# Fitting a helical minibinder to a NUDIX hydrolase

This site posed a problem of mixed chemistry. Aromatic and aliphatic side chains lay among amides, charged groups and exposed backbone, so a binder had to cover nonpolar surface without stranding polar atoms. The target was a NUDIX hydrolase from Eubacteriales, possibly one domain of it, and the binder had 70 residues. All structures and binding changes described here were computed, not measured in the lab.

Target sequence: MVHVWIRNSKGEYLISQRSANRPTYPLMWECVGGSVVKGEDSLLGAIREAKEEVGVDLMPENGQVLFTKTRKIIEGKIFNDIMDVWLFEYDGEVDLGNATTDEVAQVAWMDRKQIKELFDADMFVDTLEYFFTEVDKKC

Starting binder: QSSLEKRAERTARAFRAAKRKAKGSGGKNSKRDKKIAKKALHQVKFFARLLKRENPNGSSFLLQLLLAHQ

Predicted structure:
Amino acid sequence: MVHVWIRNSKGEYLISQRSANRPTYPLMWECVGGSVVKGEDSLLGAIREAKEEVGVDLMPENGQVLFTKTRKIIEGKIFNDIMDVWLFEYDGEVDLGNATTDEVAQVAWMDRKQIKELFDADMFVDTLEYFFTEVDKKC
Amino acid sequence: QSSLEKRAERTARAFRAAKRKAKGSGGKNSKRDKKIAKKALHQVKFFARLLKRENPNGSSFLLQLLLAHQ
């Protein structure tokens, strides 16, 4: 599993809205993310998910793992999923038409304040609250 | 057209589509479709308020968003 935060030189993050037909979190706003497929490492998975979901071609040299997270048991099943949280720098164009899926309804560049406003309005995926402490650091 | 205006416009389109689907739904999907339409409406209202805050004088789009919900 990967979460992929994409940031530009203005300090804005590329945020995507889930399509209405998604079985979970329909219409909610989030970062890029998905499962790593068999035979794929975390870096390749992050780059593939960004291309598929938001049509962005990320370069390996512009990415870093910020931290790794272990996801726990859900509903009495043992579920031990490891998630890498990536940050990529990217200043190129974004054209959702280049995405290969229809999972994303729209994209937008958002700064910290805009993301906070979405959280306060219950419009952002709630498991991503770590953004404020682990992704958008004061540096 | 600003990024916020584009976002609001696309969200309003998504709401109108969700409202049409909820109106035509029957059976077990009817509750899900109505919940999605309510969520979409919440987001339309949110972006309309942001548009008014960011551009208090330029609002024919905001008025059209409100009229589209009646």

The binder's first helix lay against target strand residues Trp29, Gln106, Ala108 and Met110. Its second ran from the loop around target Arg22 and Pro26 to the helix bearing Glu117. Each step made two substitutions in the binder and was compared with the parent, the best design up to that point.

## 1. p.Ile36Trp and p.Arg53Ile

Binder Ile36 rested on target Pro26, and Arg53 formed a salt bridge with target Glu117. Predicted binding was greatly reduced, and no reliable complex emerged. The indole may have crowded the loop, and isoleucine could not pair with a carboxylate, but the two effects were inseparable.

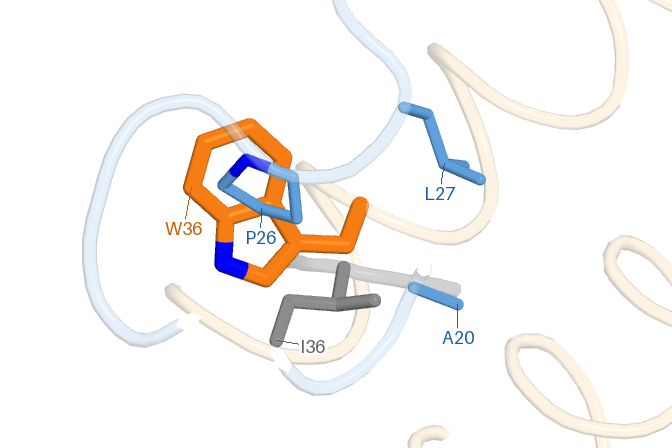
The p.Ile36Trp substitution near target Ala20, Pro26 and Leu27, with the old side chain gray, the new one orange and target residues blue, as in all close-ups. Here and below, any dashes link polar atoms that lie close in one sampled model; some don't hold up in repeat predictions, and the text doesn't count them.

## 2. p.Ala40Val and p.Phe46Trp

Binder Ala40 grazed target Leu27, while Phe46 nestled among target Glu117, Leu118, Ala121 and Met123. This pair was expected to hurt severely, leaving the binder's placement uncertain. Both substitutions added bulk, perhaps more than a closely seated helix could accommodate.

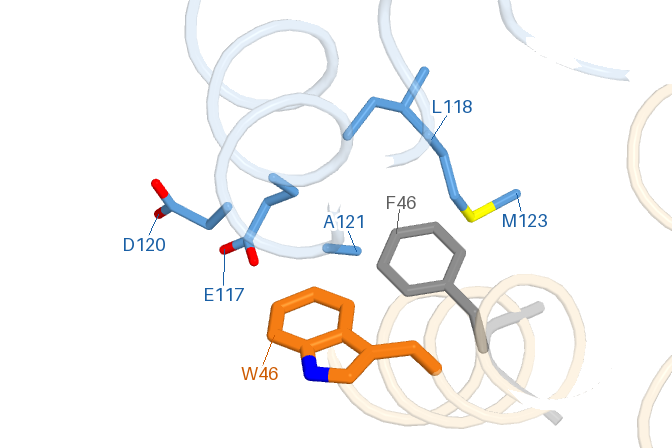
The p.Phe46Trp substitution beside target Glu117, Leu118, Ala121 and Met123.

## 3. p.Gln43Glu and p.Phe46Trp

Binder Gln43 hydrogen-bonded to target Gln17, Trp29 and the Leu27 backbone, and leaned on Met123. Phe46 occupied its neighboring patch. Predicted binding fell sharply, with no dependable pose. Glutamate resembles glutamine in shape but adds charge and cannot donate a hydrogen bond, which plausibly disrupted this network. Trp46, shared with the previous step, could also have been responsible.

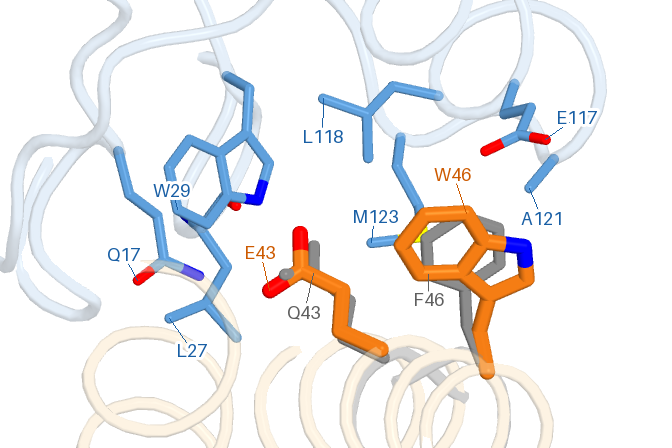
The p.Phe46Trp and p.Gln43Glu substitutions, laid onto the parent's pose, near target Gln17, Trp29, Leu118 and Met123.

## 4. p.Ser3Gln and p.Arg7Leu

Binder Ser3 had no steady contact, and Arg7 lay across target Trp29, Ala108 and Met110. Predicted binding was improved, and this variant became the parent. Gln3 reached target Ala108 and hydrogen-bonded to the Trp109 backbone, while Leu7 settled against Trp29, Gln106 and Ala108. A longer amide probably suited the exposed backbone, and an uncharged side chain the largely nonpolar patch, though neither was tested alone.

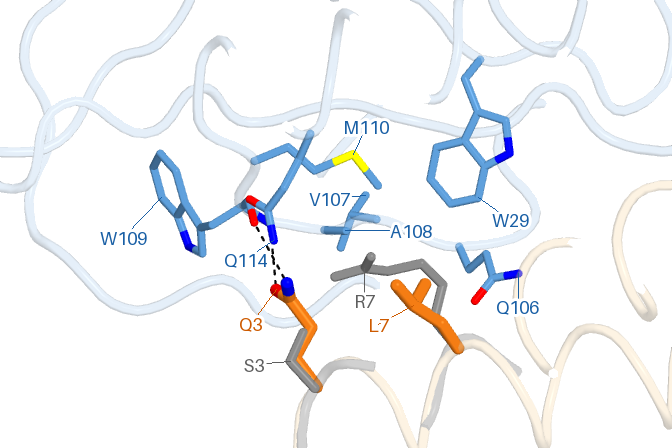
The p.Arg7Leu and p.Ser3Gln substitutions beside target Trp29, Gln106, Ala108 and Trp109.

## 5. p.Arg32Ala and p.Arg53Phe

Binder Arg32 hydrogen-bonded to the backbone of target Arg22, and Arg53 paired with target Glu117. Replacing both reduced predicted binding. Neither Ala32 nor Phe53 held a steady contact, so the second helix had lost a polar link at each end of its binding face. Either loss might have mattered.

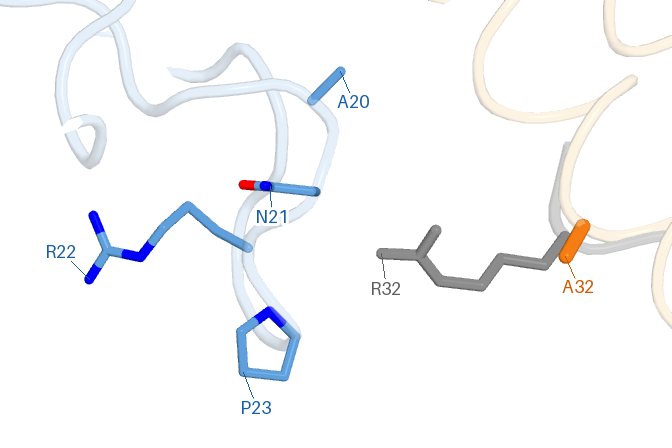
The p.Arg32Ala substitution beside the target loop from Ala20 to Pro23.

## 6. p.His42Val and p.Arg53Glu

Binder His42 hydrogen-bonded to the backbone of target Ala121, and Arg53 supplied the salt bridge. These substitutions were expected to hurt. Both new residues lacked steady contacts, and binder Lys39 slipped off target Met28. Valine's side chain cannot hydrogen-bond, and glutamate would tend to repel target Glu117, giving two plausible causes.

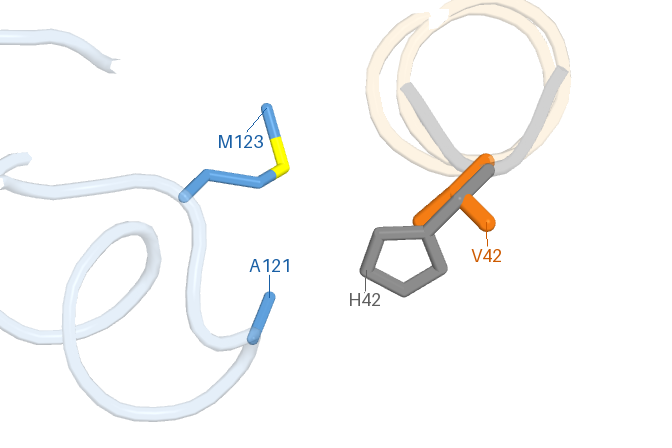
The p.His42Val substitution near target Ala121 and Met123.

## 7. p.Thr11Ser and p.Lys39Arg

Binder Thr11 hydrogen-bonded to target Gln106. Lys39 bonded to the target Pro26 backbone and stretched along Leu27 and Met28. Predicted binding was essentially unchanged, so the parent stayed. Arg39 reproduced the lysine's contacts, as another long donor might. Ser11 only brushed Gln106, suggesting that the threonine's bond was dispensable here.

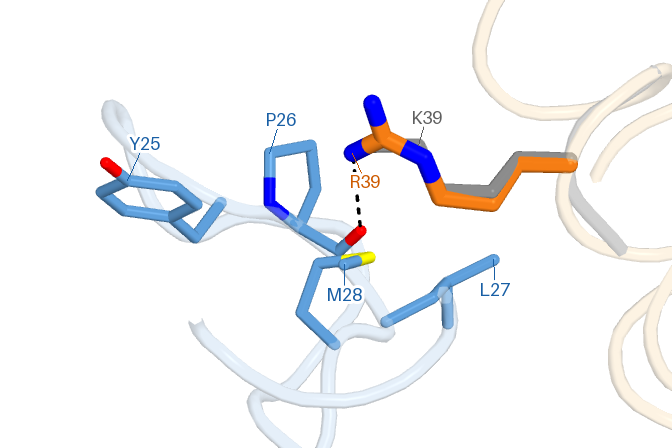
The p.Lys39Arg substitution beside target Pro26, Leu27 and Met28.

## 8. p.Arg10Asp and p.Lys39Met

Binder Arg10 rested against target Gln106, and Lys39 engaged target Pro26 through Met28. The pair made little difference to predicted binding. Asp10 scarcely reached Gln106, and binder Leu7 lost touch with it. Met39 kept the packing on Leu27 and Met28 without the hydrogen bond, hinting that lysine's charged tip was not essential. Elsewhere, binder Arg32 gained a bond to the target Ala20 backbone, and Arg53 approached the like-charged target Lys113, so gains and losses may have canceled.

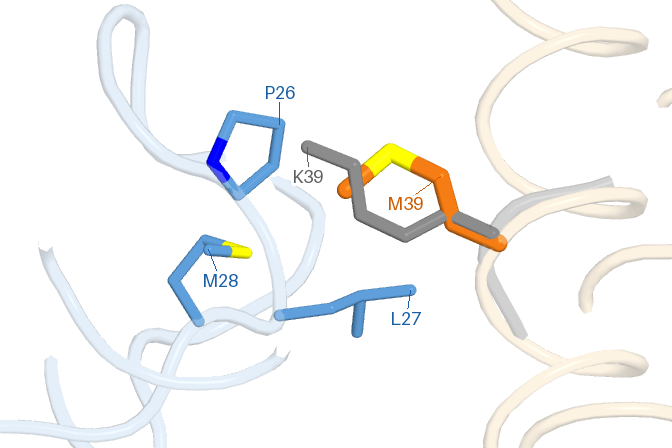
The p.Lys39Met substitution beside target Pro26, Leu27 and Met28.

## 9. p.Arg32Ser and p.Lys39Arg

Binder Arg32 and Lys39 hydrogen-bonded to the target backbone at Arg22 and Pro26, respectively. Predicted binding held level. Arg39 again preserved the lysine's contacts, while Ser32 had no lasting partner. The bond to Arg22 therefore seemed expendable, which shifted suspicion for step 5 toward the loss of Arg53.

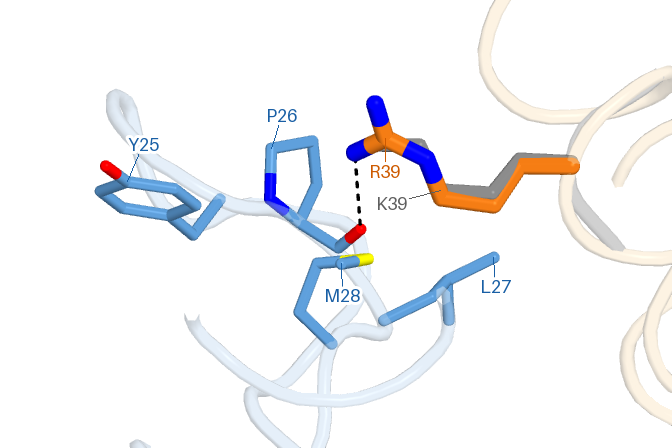
The p.Lys39Arg substitution near target Tyr25, Pro26, Leu27 and Met28.

## 10. p.Gln3Lys and p.Leu7Met

Binder Gln3 engaged target Ala108 and the Trp109 backbone, while Leu7 covered Trp29, Gln106 and Ala108. Predicted binding was reduced. Lys3 merely skimmed Trp109, without the hydrogen bond, and Met7 kept Trp29 and Ala108 but lost Gln106. Length and hydrophobicity alone were apparently insufficient to match the parent's pair.

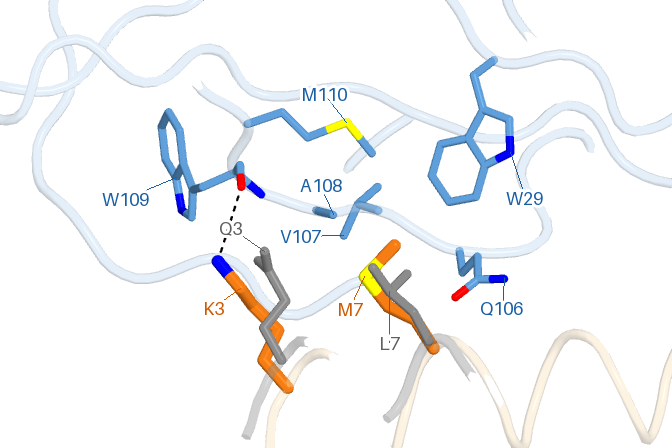
The p.Leu7Met and p.Gln3Lys substitutions near target Trp29, Gln106, Ala108 and Trp109.

## 11. p.Ala17Glu and p.Ile36Val

Binder Ala17 had no steady contact, and Ile36 touched target Pro26 and Leu27 in this parent. The change was expected neither to help nor to hurt. Glu17 remained unengaged, Val36 retained only Pro26, and binder Arg32 picked up a bond to the target Ala20 backbone. A smaller branched side chain seemed adequate against the proline.

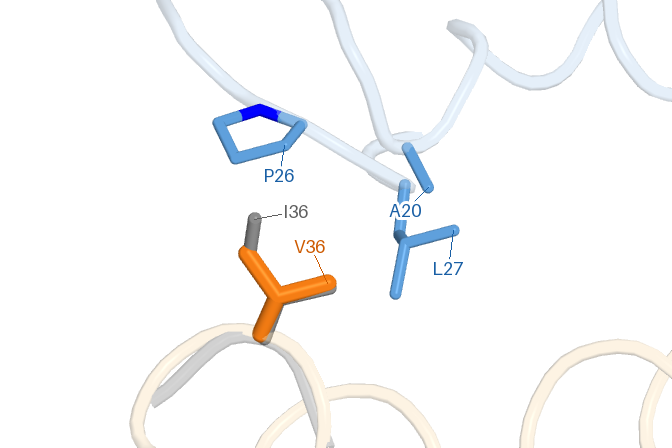
The p.Ile36Val substitution near target Ala20, Pro26 and Leu27.

## 12. p.Lys39Trp and p.Gln43Tyr

Binder Lys39 lay along target Pro26 through Met28, and Gln43, one helical turn away, made its bonds to target Gln17, Trp29 and Leu27. Predicted binding was drastically reduced, and the binder could not be placed reliably. Two large rings may have overfilled this region, and tyrosine was unlikely to reproduce the amide's bonding geometry.

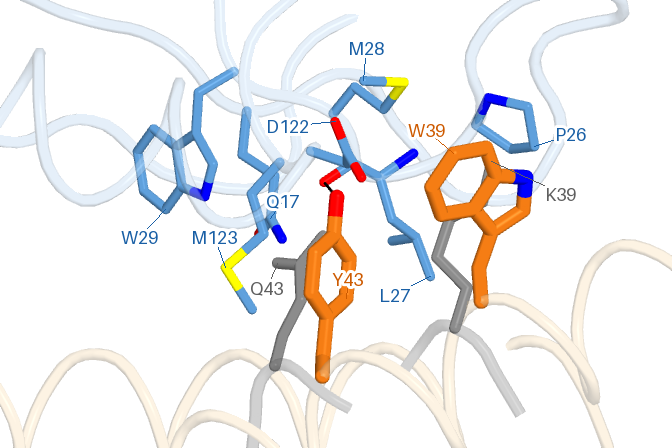
The p.Gln43Tyr and p.Lys39Trp substitutions near target Gln17, Leu27, Met28 and Trp29.

## 13. p.Gln3Leu and p.Leu7Val

Binder Gln3 held the target Trp109 backbone, and Leu7 spanned Trp29, Gln106 and Ala108. The substitutions were expected to hurt. Leu3 made no steady contact, and Val7 reached only Trp29. One lacked a hydrogen-bonding group and the other lacked reach, which together probably loosened the first helix from the strand.

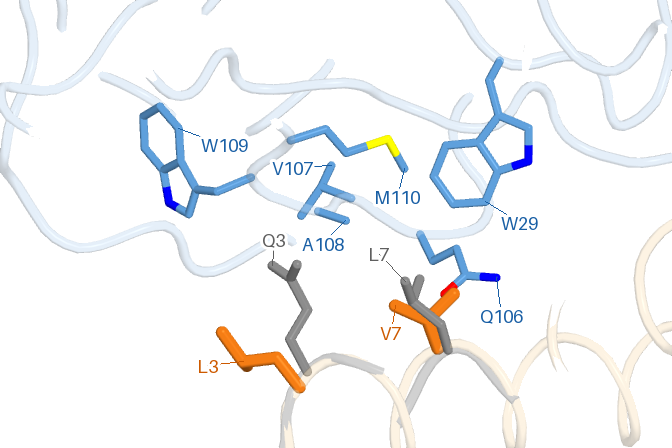
The p.Leu7Val and p.Gln3Leu substitutions beside target Trp29, Gln106, Ala108 and Trp109.

## 14. p.Ala40Tyr and p.Phe47Lys

Binder Ala40 sat just within reach of target Leu27, and Phe47 pressed against target Trp29 and Met123. A large drop in predicted binding followed, with no credible arrangement of the complex. Lysine would have brought charge to a hydrophobic contact, while tyrosine may have found too little room at position 40.

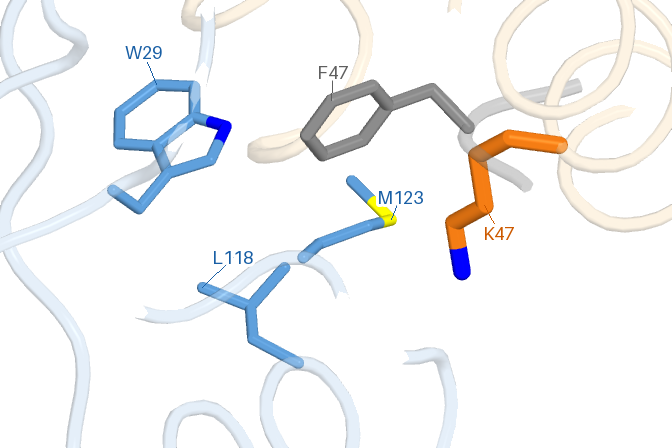
The p.Phe47Lys substitution, laid onto the parent's pose, near target Trp29, Leu118 and Met123.

## 15. p.Leu7Asp and p.Lys39Gln

Binder Leu7 covered the patch around target Trp29 and Ala108, and Lys39 ran along target Pro26 through Met28. This combination was expected to hurt greatly and gave no trustworthy pose. Burying a carboxylate against nonpolar surface is costly. Since position 39 had already accepted methionine, Asp7 was the likelier cause.

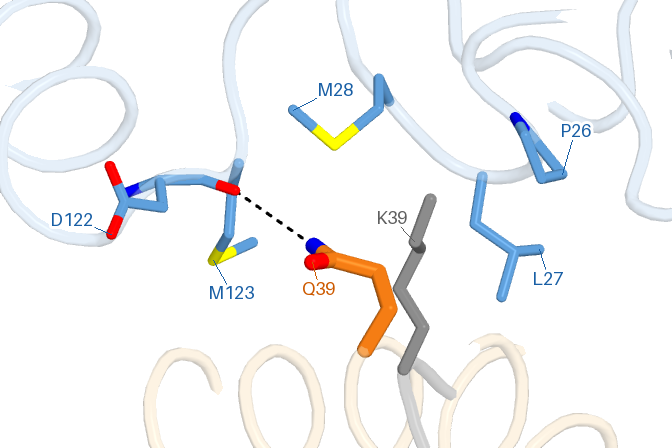
The p.Lys39Gln substitution near target Pro26, Leu27 and Met28.

## 16. p.Arg32Met and p.His42Arg

Binder Arg32 and His42 bonded to the target backbone at Arg22 and Ala121, respectively. Predicted binding was reduced. Met32 found no steady partner, and Arg42 only glanced off target Ala121 and Asp122. Because Arg32 had seemed expendable in step 9, losing the histidine was the more plausible explanation. Arginine can donate hydrogen bonds, but perhaps not at the distance needed here.

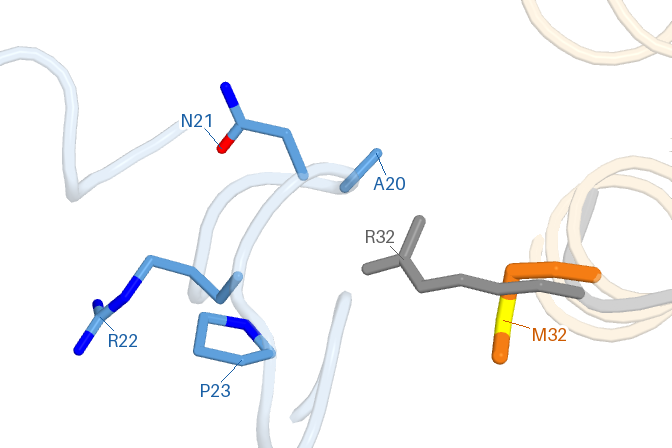
The p.Arg32Met substitution beside target Ala20, Asn21, Arg22 and Pro23.

## 17. p.Lys6Arg and p.Ala14Ile

Binder Lys6 lightly touched target Gln106, and Ala14 made no steady contact. The pair was expected to help, and it was carried forward as the new parent. Arg6 remained marginal, whereas Ile14 reached target Leu27. Extra hydrophobic packing was the natural explanation, although isoleucine's contribution was not isolated.

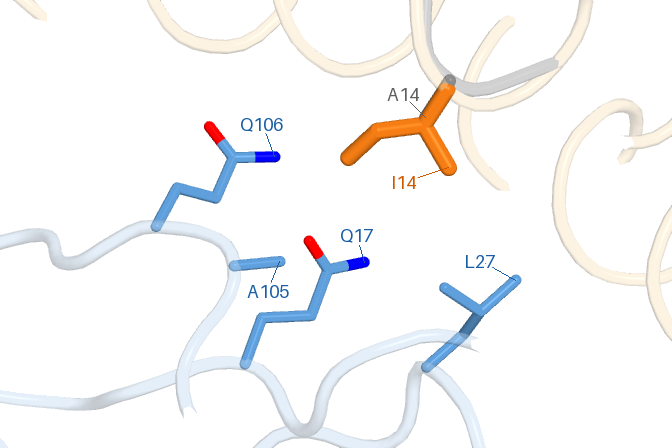
The p.Ala14Ile substitution near target Gln17, Leu27, Ala105 and Gln106.

## 18. p.Ala18Leu and p.Lys39Gln

Binder Ala18 had no steady contact, and Lys39 still engaged target Pro26 through Met28. Predicted binding was about the same. Leu18 met target Ala20, but binder Ile14 lost Leu27, and Gln39 kept only its Leu27 contact. Glutamine's acceptability here strengthened the case against Asp7 in step 15, though the parent differed.

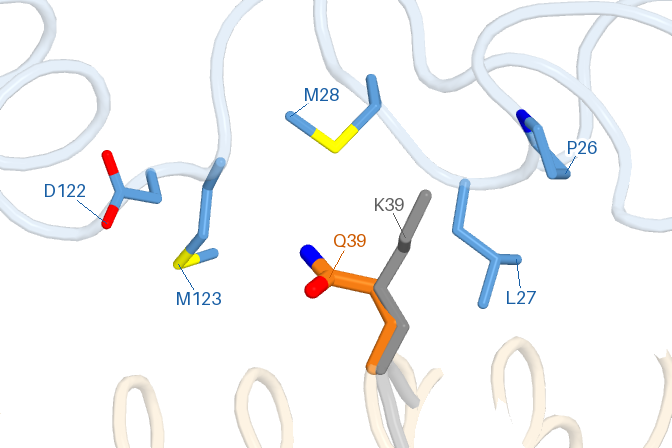
The p.Lys39Gln substitution beside target Pro26, Leu27 and Met28.

## 19. p.Ala18Leu and p.Lys45Met

Neither binder Ala18 nor Lys45 had a steady target contact. Predicted binding showed no appreciable change, and the parent was retained. Met45 stayed unengaged. Leu18 again gained target Ala20 while binder Ile14 lost Leu27, suggesting that one hydrophobic contact had simply been traded for another.

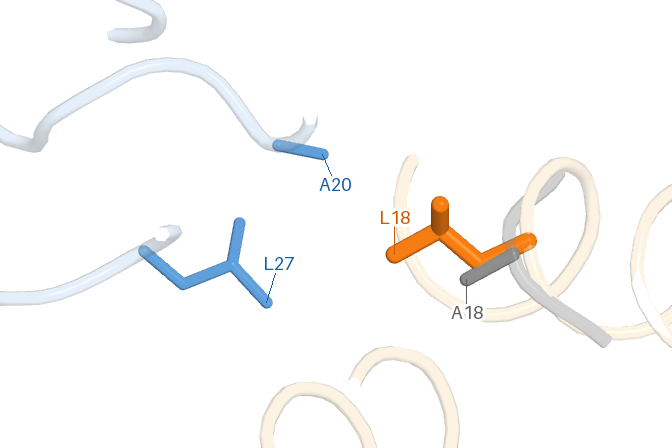
The p.Ala18Leu substitution near target Ala20 and Leu27.

## The resulting design

The best design came from step 17 and carried p.Ser3Gln, p.Lys6Arg, p.Arg7Leu and p.Ala14Ile, all in the first helix. Its predicted binding was greatly improved over the start, with a confidently modelled interface in which binder Arg10 also hydrogen-bonded to the target Ala105 backbone.

Final binder: QSQLERLAERTARIFRAAKRKAKGSGGKNSKRDKKIAKKALHQVKFFARLLKRENPNGSSFLLQLLLAHQ

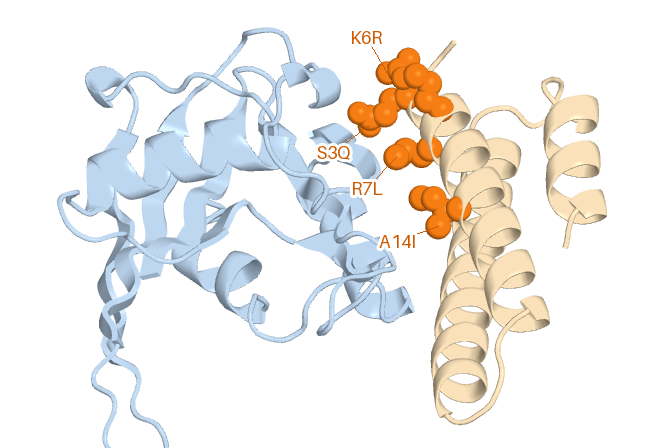
The whole final complex, with the target pale blue, the binder pale orange and side chains that differ from the start shown as orange spheres.

## What this target wanted

Because substitutions came in pairs, preferences at single positions remained inferences. On the binder's first helix, the predictions favored Gln3 for bonding to the target Trp109 backbone, Leu7 for covering Trp29 and Ala108, and Ile14, introduced alongside Arg6, for reaching Leu27.

On the second helix, they favored keeping the Gln43 amide among target Gln17, Trp29 and Leu27, with Phe46 and Phe47 covering the hydrophobic surface around Met123. His42 suited the Ala121 backbone, and a positive Arg53 suited Glu117. Every variant that changed one of these five had poorer predicted binding.

Binder positions 10, 11, 17, 18, 32 and 45 appeared more forgiving. Position 36 accepted valine, and position 39 accepted arginine, methionine or glutamine. The predictions argued against larger side chains at 40 and 46, bulky rings at 36, 39 and 43, and charge at 7, 43 or 47. Overall, they favored well-sized hydrophobic residues on the nonpolar patches, with polar groups positioned to meet specific partners.